# Side-chain variants of a minibinder against a competence/damage-inducible domain protein

The target was a competence/damage-inducible domain protein from Campylobacterota, or possibly one domain of it: MLIKEAQVPFLARKISVDLLNSGYVTFPKNMDVATKEIEEIIEDDVAWEREIENKAREILAQQEEENEFLFYDVDRREVFKLIKSKVAEEEGFNLKRDERIDDLAHFLVKELWDKELIDYDVRDGKIKNIIYKSIMEFLHREIEARDEVYRKIENYKRPLVPGSEEFELVFQRLYEQELRKRGLI

The starting design was a 91-residue minibinder: SNGLSRREWRAVEAGRPNLSPAATSVLMDVFVLLVKIGMNEERLNRILANSGSDEERAAAAQRLKDVRARGARQLARLEAEYAEVQKRDAQ

Computed backbone of the complex, before any changes:
């Protein structure tokens, strides 16, 4: 999942704030209404990827029941990835990060403008690029937070075994703390 | 924008025809079958090319024949199912 459910309200707020701070954008119906609409659109993007993954998982399970004997040596992870890509293609959902974010930013500008939730006098593409950059910055900060947690764990006197239950519990606790410190949740 | 959801808007831009759910399901089954056949063919062809064992190569050749024969029967069944679905959708 590119965007986590818990991050959606914070990402929507960052986008609204970056639009305001650009100096190009006003909010005719106020910023909170625009932020809520952005949140709903991003929630649909998150739900859409989850539904695609669920469909791919169901297709894989059904096919394994029907063709199990001759295909038992097939790499299930590779088949799942290919099915997921095919389901996404059929629905028009772009799985490539940069293209997905560009599509999402384009739809956000169009929808916010159509609903009179934002107003501006510059080209649509300029506003789209502000939203695109805002999303990319948010995702980069999440990666930095993850990397910082790995560095903290590596600095323990007693190393934790990656993949162990203890590692996962410590990682999740530190990761949540780091995300809160950075305003990402 | 004009009453279209984001998902509908994306579908229009992708230029994909709207197939019935039944037709889409059969085409997905064809896709997965072809993927599984291809993955088996790739693996077995590597064995045929690289193994120094006559016994291993003979087993791989027989397995390849079996995969292709089973795949062909399954594909024919799915093609017949697709044709039947298309008749119902045209009704």
């Amino acid at each position: 999942m590119l965007i986590k459910e818990a991050q959606v309200p914070f990402l929507a707020r960052k986008i609204s704030v970056d639009l305001l701070n650009s100096g190009y954008v006003t909010f005719p119906k106020n910023m909170d209404v625009a932020t809520k609409e952005i949140e709903e659109i991003i929630e649909d993007d998150v739900a859409w990827e989850r539904e695609i993954e669920n469909k791919a998982r169901e297709i894989l399970a059904q096919q394994e029941e029907e063709n199990e004997f001759l295909f038992y040596d097939v790499d299930r992870r590779e088949v799942f990835k290919l099915i997921k890509s095919k389901v996404a293609e059929e629905e028009g959902f772009n799985l490539k990060r940069d293209e997905r974010i560009d599509d999402l930013a384009h739809f956000l500008v169009k929808e916010l403008w159509d609903k009179e939730l934002i107003d501006y006098d510059v080209r649509d593409g300029k506003i789209k690029n502000i939203i695109y950059k805002s999303i990319m910055e948010f995702l980069h900060r999440e990666i930095e937070a993850r990397d910082e947690v790995y560095r903290k764990i590596e600095n323990y006197k007693r190393p934790l075994v990656p993949g162990s239950e203890e590692f996962e519990l410590v990682f999740q606790r530190l990761y949540e703390q780091e995300l809160r410190k950075r305003g990402l949740i | 924008s004009n009453g279209l959801s984001r998902r509908e808007w994306r579908a229009v831009e992708a230029g994909r025809p709207n197939l019935s759910p039944a037709a889409t399901s059969v085409l997905m089954d064809v896709f997965v079958l072809l993927v599984k056949i291809g993955m088996n063919e790739e693996r077995l062809n590597r064995i045929l090319a690289n193994s120094g064992s006559d016994e291993e190569r003979a087993a791989a050749a027989q397995r390849l024949k079996d995969v292709r024969a089973r795949g062909a029967r399954q594909l024919a069944r799915l093609e017949a199912e697709y044709a039947e679905v298309q008749k119902r959708d045209a009704q």

The site was largely helical. Binder helix 1 lay against target Trp48 and Phe107 and paired its arginines with nearby acidic residues. Helix 2 covered a mostly hydrophobic surface that included target Ile59, Phe71, Val79, Leu82 and Ile83, while helix 3 reached target Asn67 and Leu70.

Binding was never measured, and all structures and outcomes came from computational prediction. Each design was built from, and compared with, the best one up to that point, called the parent sequence.

1. R16H+Q74H ranked far worse than the parent sequence. In the binder, Arg16 had only grazed target Glu89 and Glu90 from a loop, while Gln74 on helix 3 had hydrogen-bonded to target Asn67. The variant could not be placed reliably on the target, and neither mutation could be singled out as the cause.

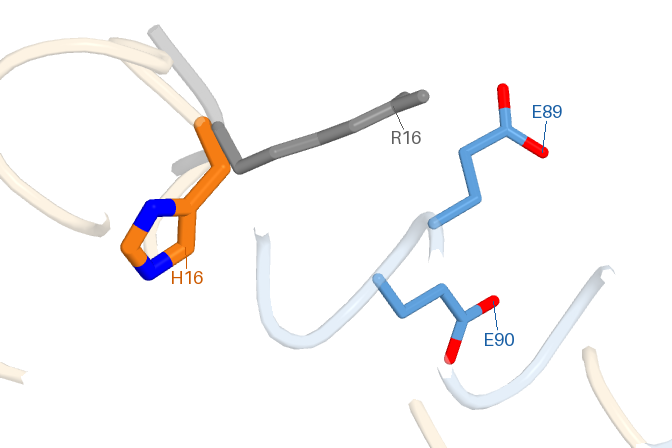
R16H near target Glu89 and Glu90, with the old side chain gray, the new one orange and target residues blue. Only one of the repeated predictions is pictured each time, with dashes for its possible hydrogen bonds; the text goes by what most predictions agree on, which may be fewer bonds.

2. With R10E, the modelled interaction became much weaker. Arg10 on binder helix 1 had rested against target Trp48, hydrogen-bonded to the backbone of Gly92 and formed a salt bridge with Asp103. No dependable complex emerged, but glutamate would presumably forfeit both polar contacts and bring negative charge to an acidic surface.

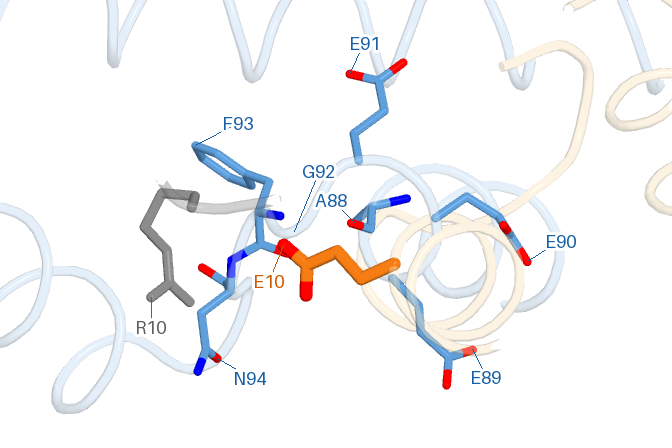
R10E superimposed on the parent pose, beside the target segment from Ala88 to Asn94.

3. W9I was predicted to be severely damaging. Trp9 on binder helix 1 had leaned against target Phe107 and Lys110. The variant's binding mode was uncertain, though a compact, branched isoleucine probably could not cover the surface spanned by the broad indole ring.

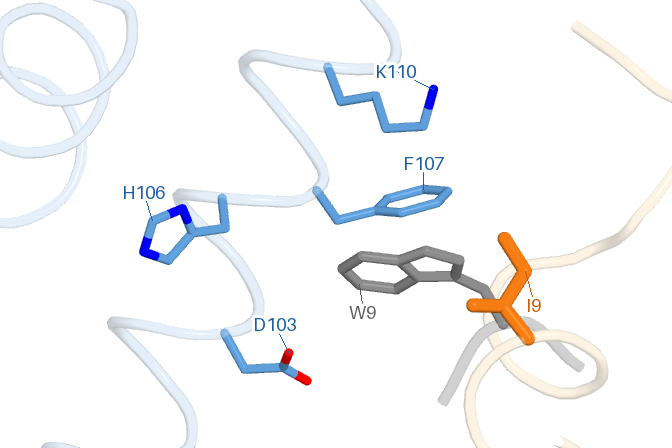
W9I with target Asp103, His106, Phe107 and Lys110.

4. The R10D design was expected to be a far weaker binder. It had no trustworthy placement on the target. Aspartate is much shorter than the binder's original arginine, so it would probably reach target Trp48 and Gly92 poorly, and its charge would oppose that of Asp103.

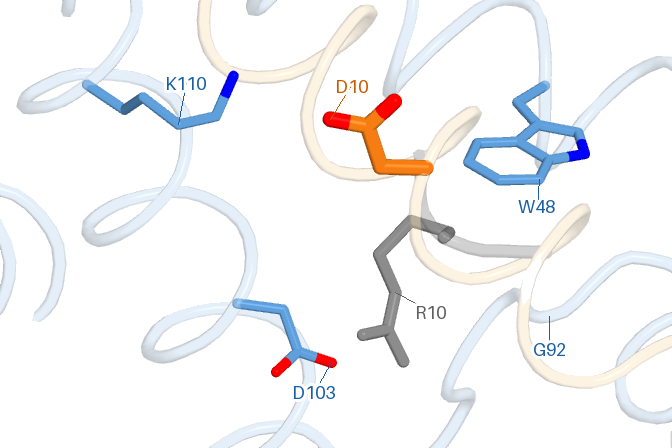
R10D overlaid on the parent pose, with target Trp48, Gly92, Asp103 and Lys110.

5. R16N+F31D was greatly inferior by the score. Binder Arg16 had been peripheral, whereas Phe31 on helix 2 had lain against target Leu82 and Lys86. Burying a carboxylate beside leucine would plausibly be costly, but the complex was unresolved and the effects of the two mutations could not be separated.

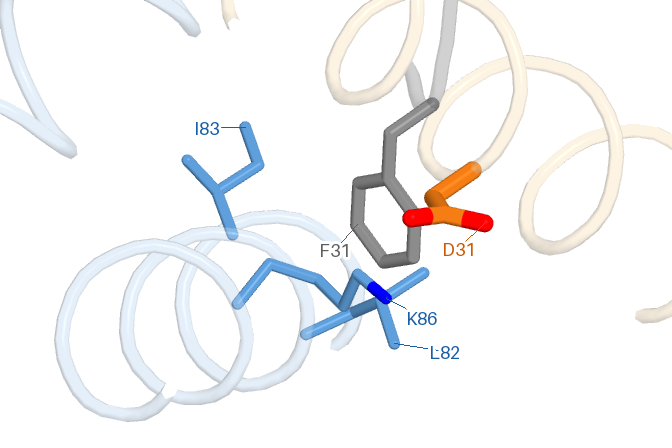
F31D with target Leu82, Ile83 and Lys86.

6. R7E+R10Y sharply weakened the modelled interaction. On binder helix 1, Arg7 had touched target Trp48 and formed salt bridges with Asp44 and Glu51, while binder Arg10 had paired with target Asp103. No reliable arrangement was found. Removing two positive charges and adding a negative one probably spoiled the match to this acidic patch.

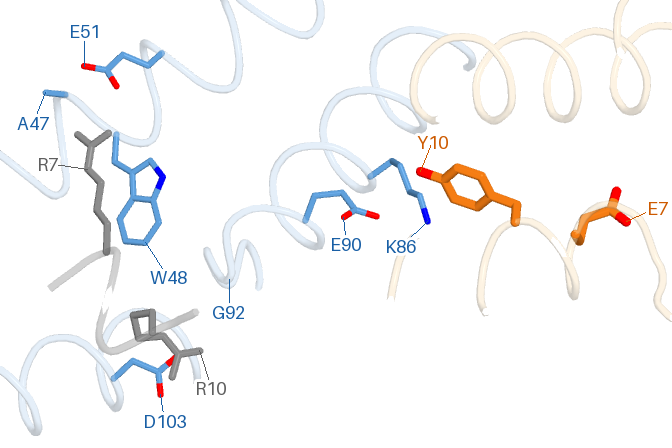
R7E+R10Y placed on the parent pose, with target residues including Trp48, Glu51, Gly92 and Asp103.

7. M28L ranked much worse, conservative though it was. Met28 on binder helix 2 had nestled among target Ile59, Lys86 and Val87. The prediction gave no clear position for the variant. Leucine is also hydrophobic, but its branched end may have fitted poorly where slender, flexible methionine had sat.

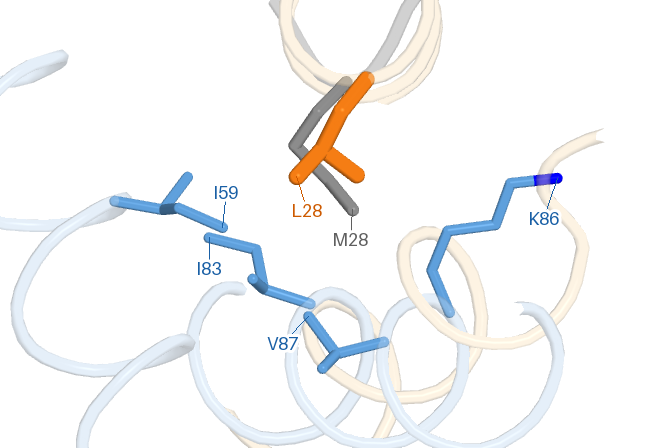
M28L superimposed on the parent pose, among target Ile59, Ile83, Lys86 and Val87.

8. For F31L, the predicted damage was large. The mutation kept binder position 31 nonpolar but removed the ring that had met target Leu82 and Lys86. Although the new contacts could not be established, the result suggested that hydrophobicity alone was insufficient and that the ring's size or flatness mattered.

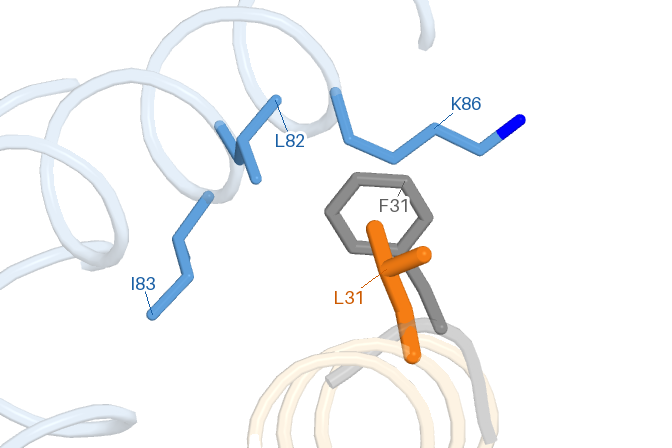
F31L beside target Leu82, Ile83 and Lys86.

9. R10Y alone was inferior by the score. Tyrosine might have lain against target Trp48, but could not reproduce the binder's salt bridge to target Asp103, and its placement remained uncertain. The loss was milder than with R7E+R10Y, implying that charge reversal at binder position 7 had added a penalty there.

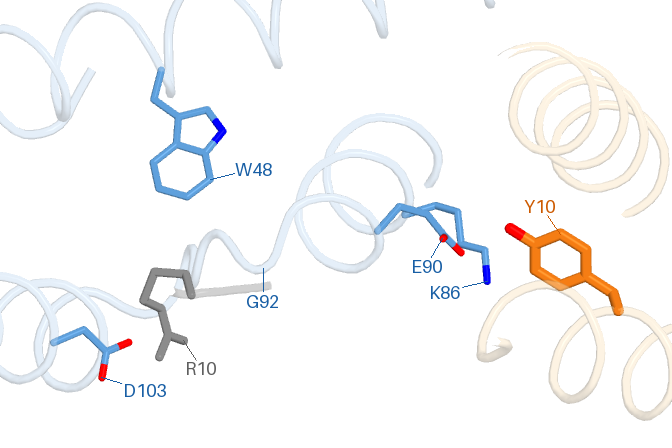
R10Y overlaid on the parent pose, with target Trp48, Lys86, Glu90, Gly92 and Asp103.

10. With R16V+R70Y, the modelled interaction became much stronger. In the binder loop, Val16 settled against target Glu90, which arginine had only brushed. On helix 3, Tyr70 kept the contact that Arg70 had made with target Leu70, added packing against Phe69 and hydrogen-bonded to Asn67. Binder Lys36 gained contacts with target Gln63 and Leu70, and binder Asn40 bonded to the backbone of that leucine. Meanwhile, binder Met39 and Gln74 lost touch with target Asp75 and Asn67, respectively. Closer packing at both mutated sites may have contributed, though this comparison could not divide the credit. The design became the parent sequence.

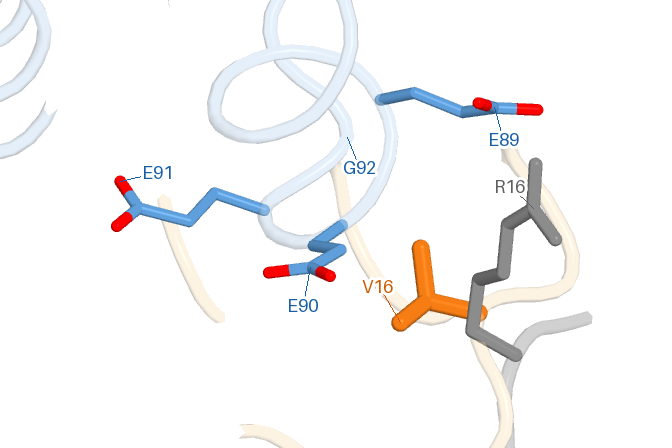
R16V with target Glu89, Glu90, Glu91 and Gly92.

11. V16A was expected to give a much weaker binder. Alanine in the binder loop scarcely reached target Glu90, against which valine had packed. Valine's two extra carbons therefore seemed to supply useful contact; even a glutamate offers nonpolar surface along its methylene groups.

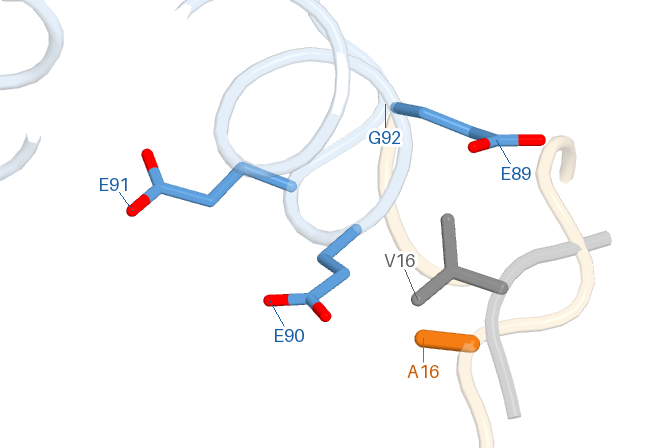
V16A beside the target segment from Glu89 to Gly92.

12. V32Q ranked far below the parent sequence. Val32 on binder helix 2 had fitted against target Gln63 and Ile83. The variant yielded no convincing complex, perhaps because the longer glutamine crowded this space or buried an amide without suitable hydrogen-bond partners.

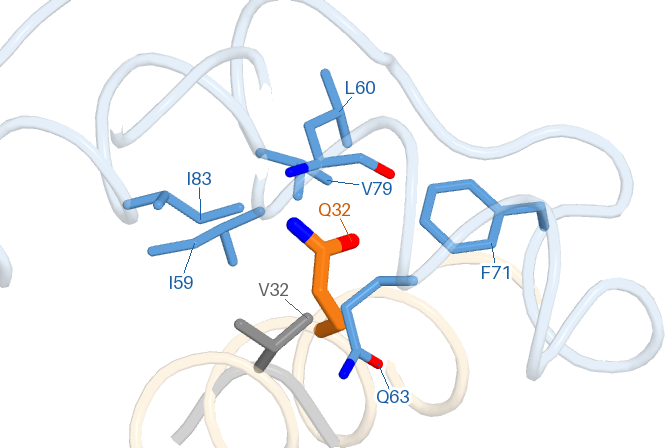
V32Q placed on the parent pose, among target Ile59, Leu60, Gln63, Phe71, Val79 and Ile83.

13. R10I was predicted to be highly damaging. Binder Ile10 still touched target Trp48, but the hydrogen bond to Gly92 and the salt bridge to Asp103 disappeared. Nearby, binder Arg6 lost contact with target Trp48, while binder Arg7 gained a bond to the backbone of target Asp44. Together with the other substitutions at position 10, this suggested that packing could not replace arginine's polar interactions.

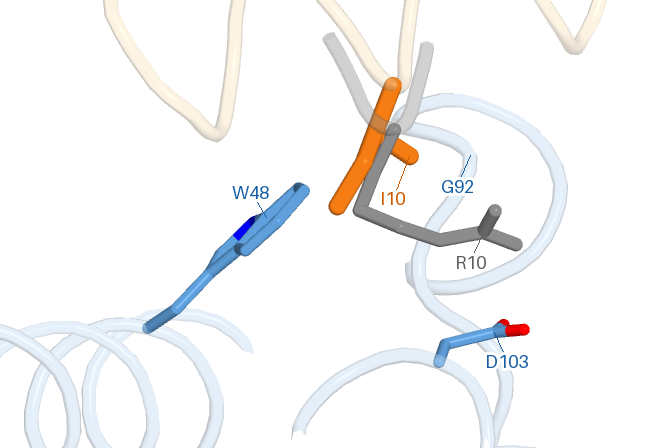
R10I with target Trp48, Gly92 and Asp103.

14. K36L was superior by the score. Lys36 on binder helix 2 had hydrogen-bonded to target Gln63 and touched Leu70 and Phe71. Leucine gave up the bond, kept both packing partners and added target Val74 and Val79, so a nonpolar side chain apparently suited this hydrophobic cluster better. Elsewhere, binder Asp66 met target Phe69, and binder Tyr70 bonded to the backbone of target Glu66, although binder Asp29 came close to that glutamate's like charge. The mutation was carried forward.

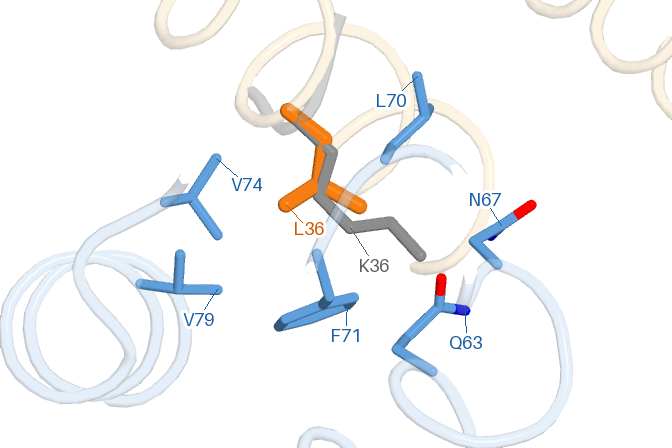
K36L among target Gln63, Asn67, Leu70, Phe71, Val74 and Val79.

15. R6Y was predicted to be advantageous. Like the arginine before it, Tyr6 on binder helix 1 lay against target Asp45, Trp48, Leu104 and Phe107, but a hydrogen bond to Asp45 replaced the salt bridge. The ring probably suited the nonpolar neighbours while its hydroxyl satisfied the carboxylate. Binder Arg7 and Trp9 gained packing against target Asp44 and Asp103, respectively, and binder Ser1 lost a backbone hydrogen bond to target Glu111. R6Y joined the parent sequence.

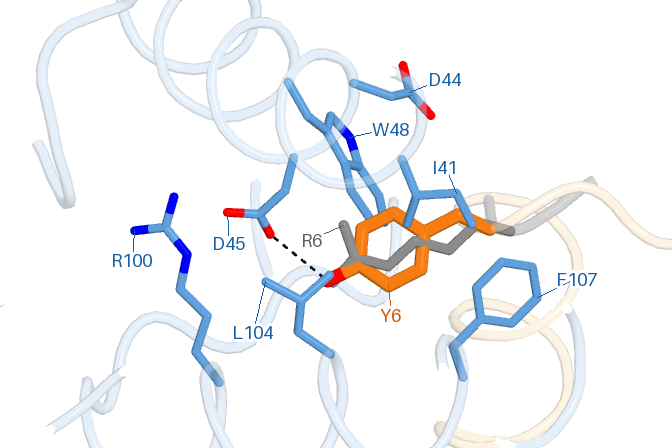
R6Y with target residues including Asp45, Trp48, Leu104 and Phe107.

16. F31Y was predicted to be tolerated, ranking about level with the parent sequence. Binder Tyr31 preserved the contacts with target Leu82 and Lys86, and binder Ser1 picked up one with target Phe107. Set beside F31L, this supported a preference for an aromatic ring. The hydroxyl brought no evident benefit, and phenylalanine was retained.

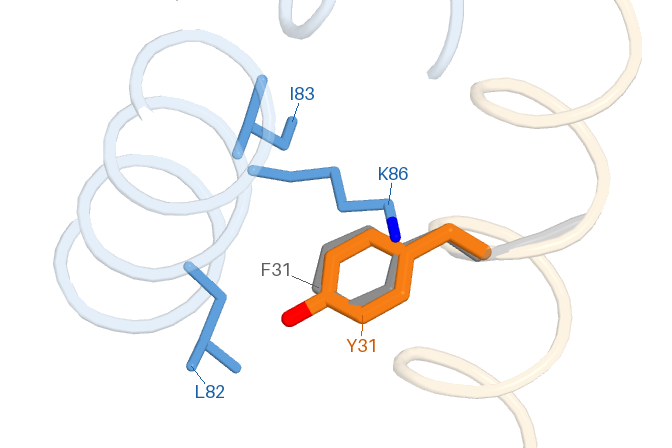
F31Y beside target Leu82, Ile83 and Lys86.

17. The reversion V16R weakened the modelled interaction. Binder Arg16 touched target Glu90 and Glu91 and hydrogen-bonded to the Glu90 backbone, so its own contacts did not explain the decline. However, binder Trp9 and Thr24 lost their packing against target Asp103 and Glu90, respectively, hinting that the long side chain disturbed the surrounding fit. Valine thus appeared to help in its own right, and it stayed.

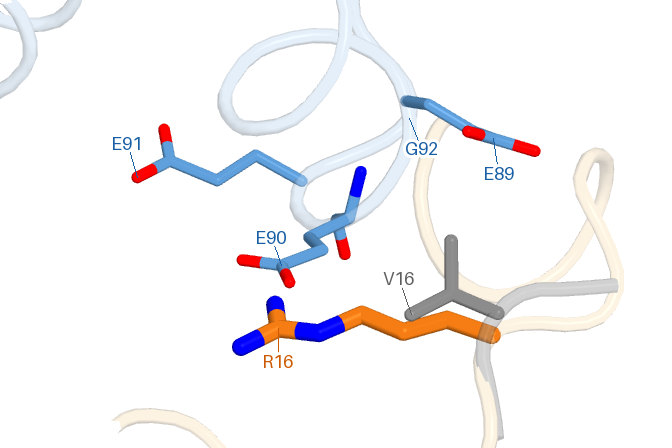
V16R with target Glu89, Glu90, Glu91 and Gly92.

18. S1N left the ranking essentially unchanged. At the binder's amino terminus, serine had rested against target Asp114, whereas asparagine hydrogen-bonded to target Glu111. One peripheral contact seemed about as useful as the other, and the parent sequence was kept.

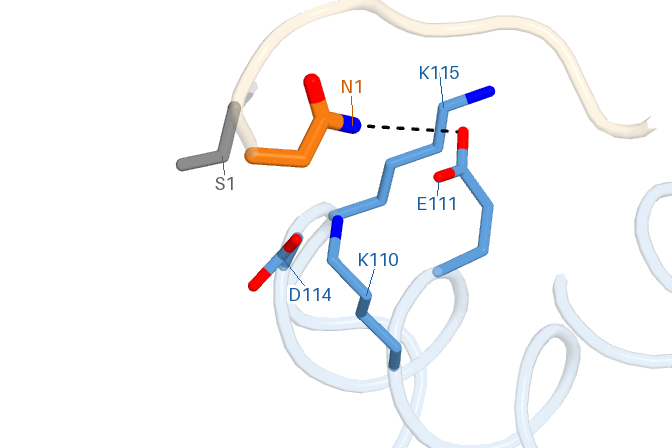
S1N near target Lys110, Glu111, Asp114 and Lys115.

The best overall was design 15, carrying R6Y+R16V+K36L+R70Y. It ranked far better than the starting design, and its interface was predicted with confidence.

Its sequence was: SNGLSYREWRAVEAGVPNLSPAATSVLMDVFVLLVLIGMNEERLNRILANSGSDEERAAAAQRLKDVRAYGARQLARLEAEYAEVQKRDAQ

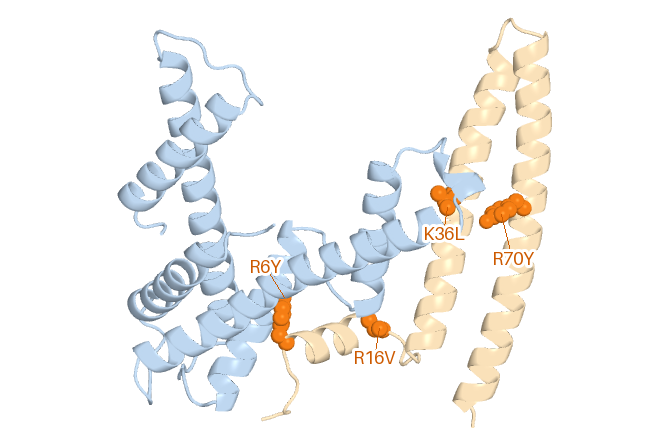
The final complex, with the target pale blue, the binder pale orange and the side chains changed by R6Y+R16V+K36L+R70Y as orange spheres.

On binder helix 1, the predictions favored a mixture of positive charge and aromatic rings. Arg10, engaging target Gly92 and Asp103, outranked every replacement tried, and Arg7 complemented target Asp44 and Glu51. Beside target Phe107, the binder did better with tryptophan than isoleucine at position 9, and with tyrosine than arginine at position 6.

Elsewhere, they favored nonpolar side chains of particular shapes: flexible methionine at binder position 28, an aromatic ring at 31, compact valine at 32 and leucine at 36. Loop position 16 was better served by valine than by the smaller alanine or the longer arginine. Binder Tyr70 fitted against target Asn67, Phe69 and Leu70, although its contribution was never isolated.

The changes to avoid, according to these predictions, were acidic residues facing the target's acidic patch, a polar side chain in place of binder Val32, and hydrophobic swaps that sacrificed reach or shape, even ones as modest as M28L and F31L.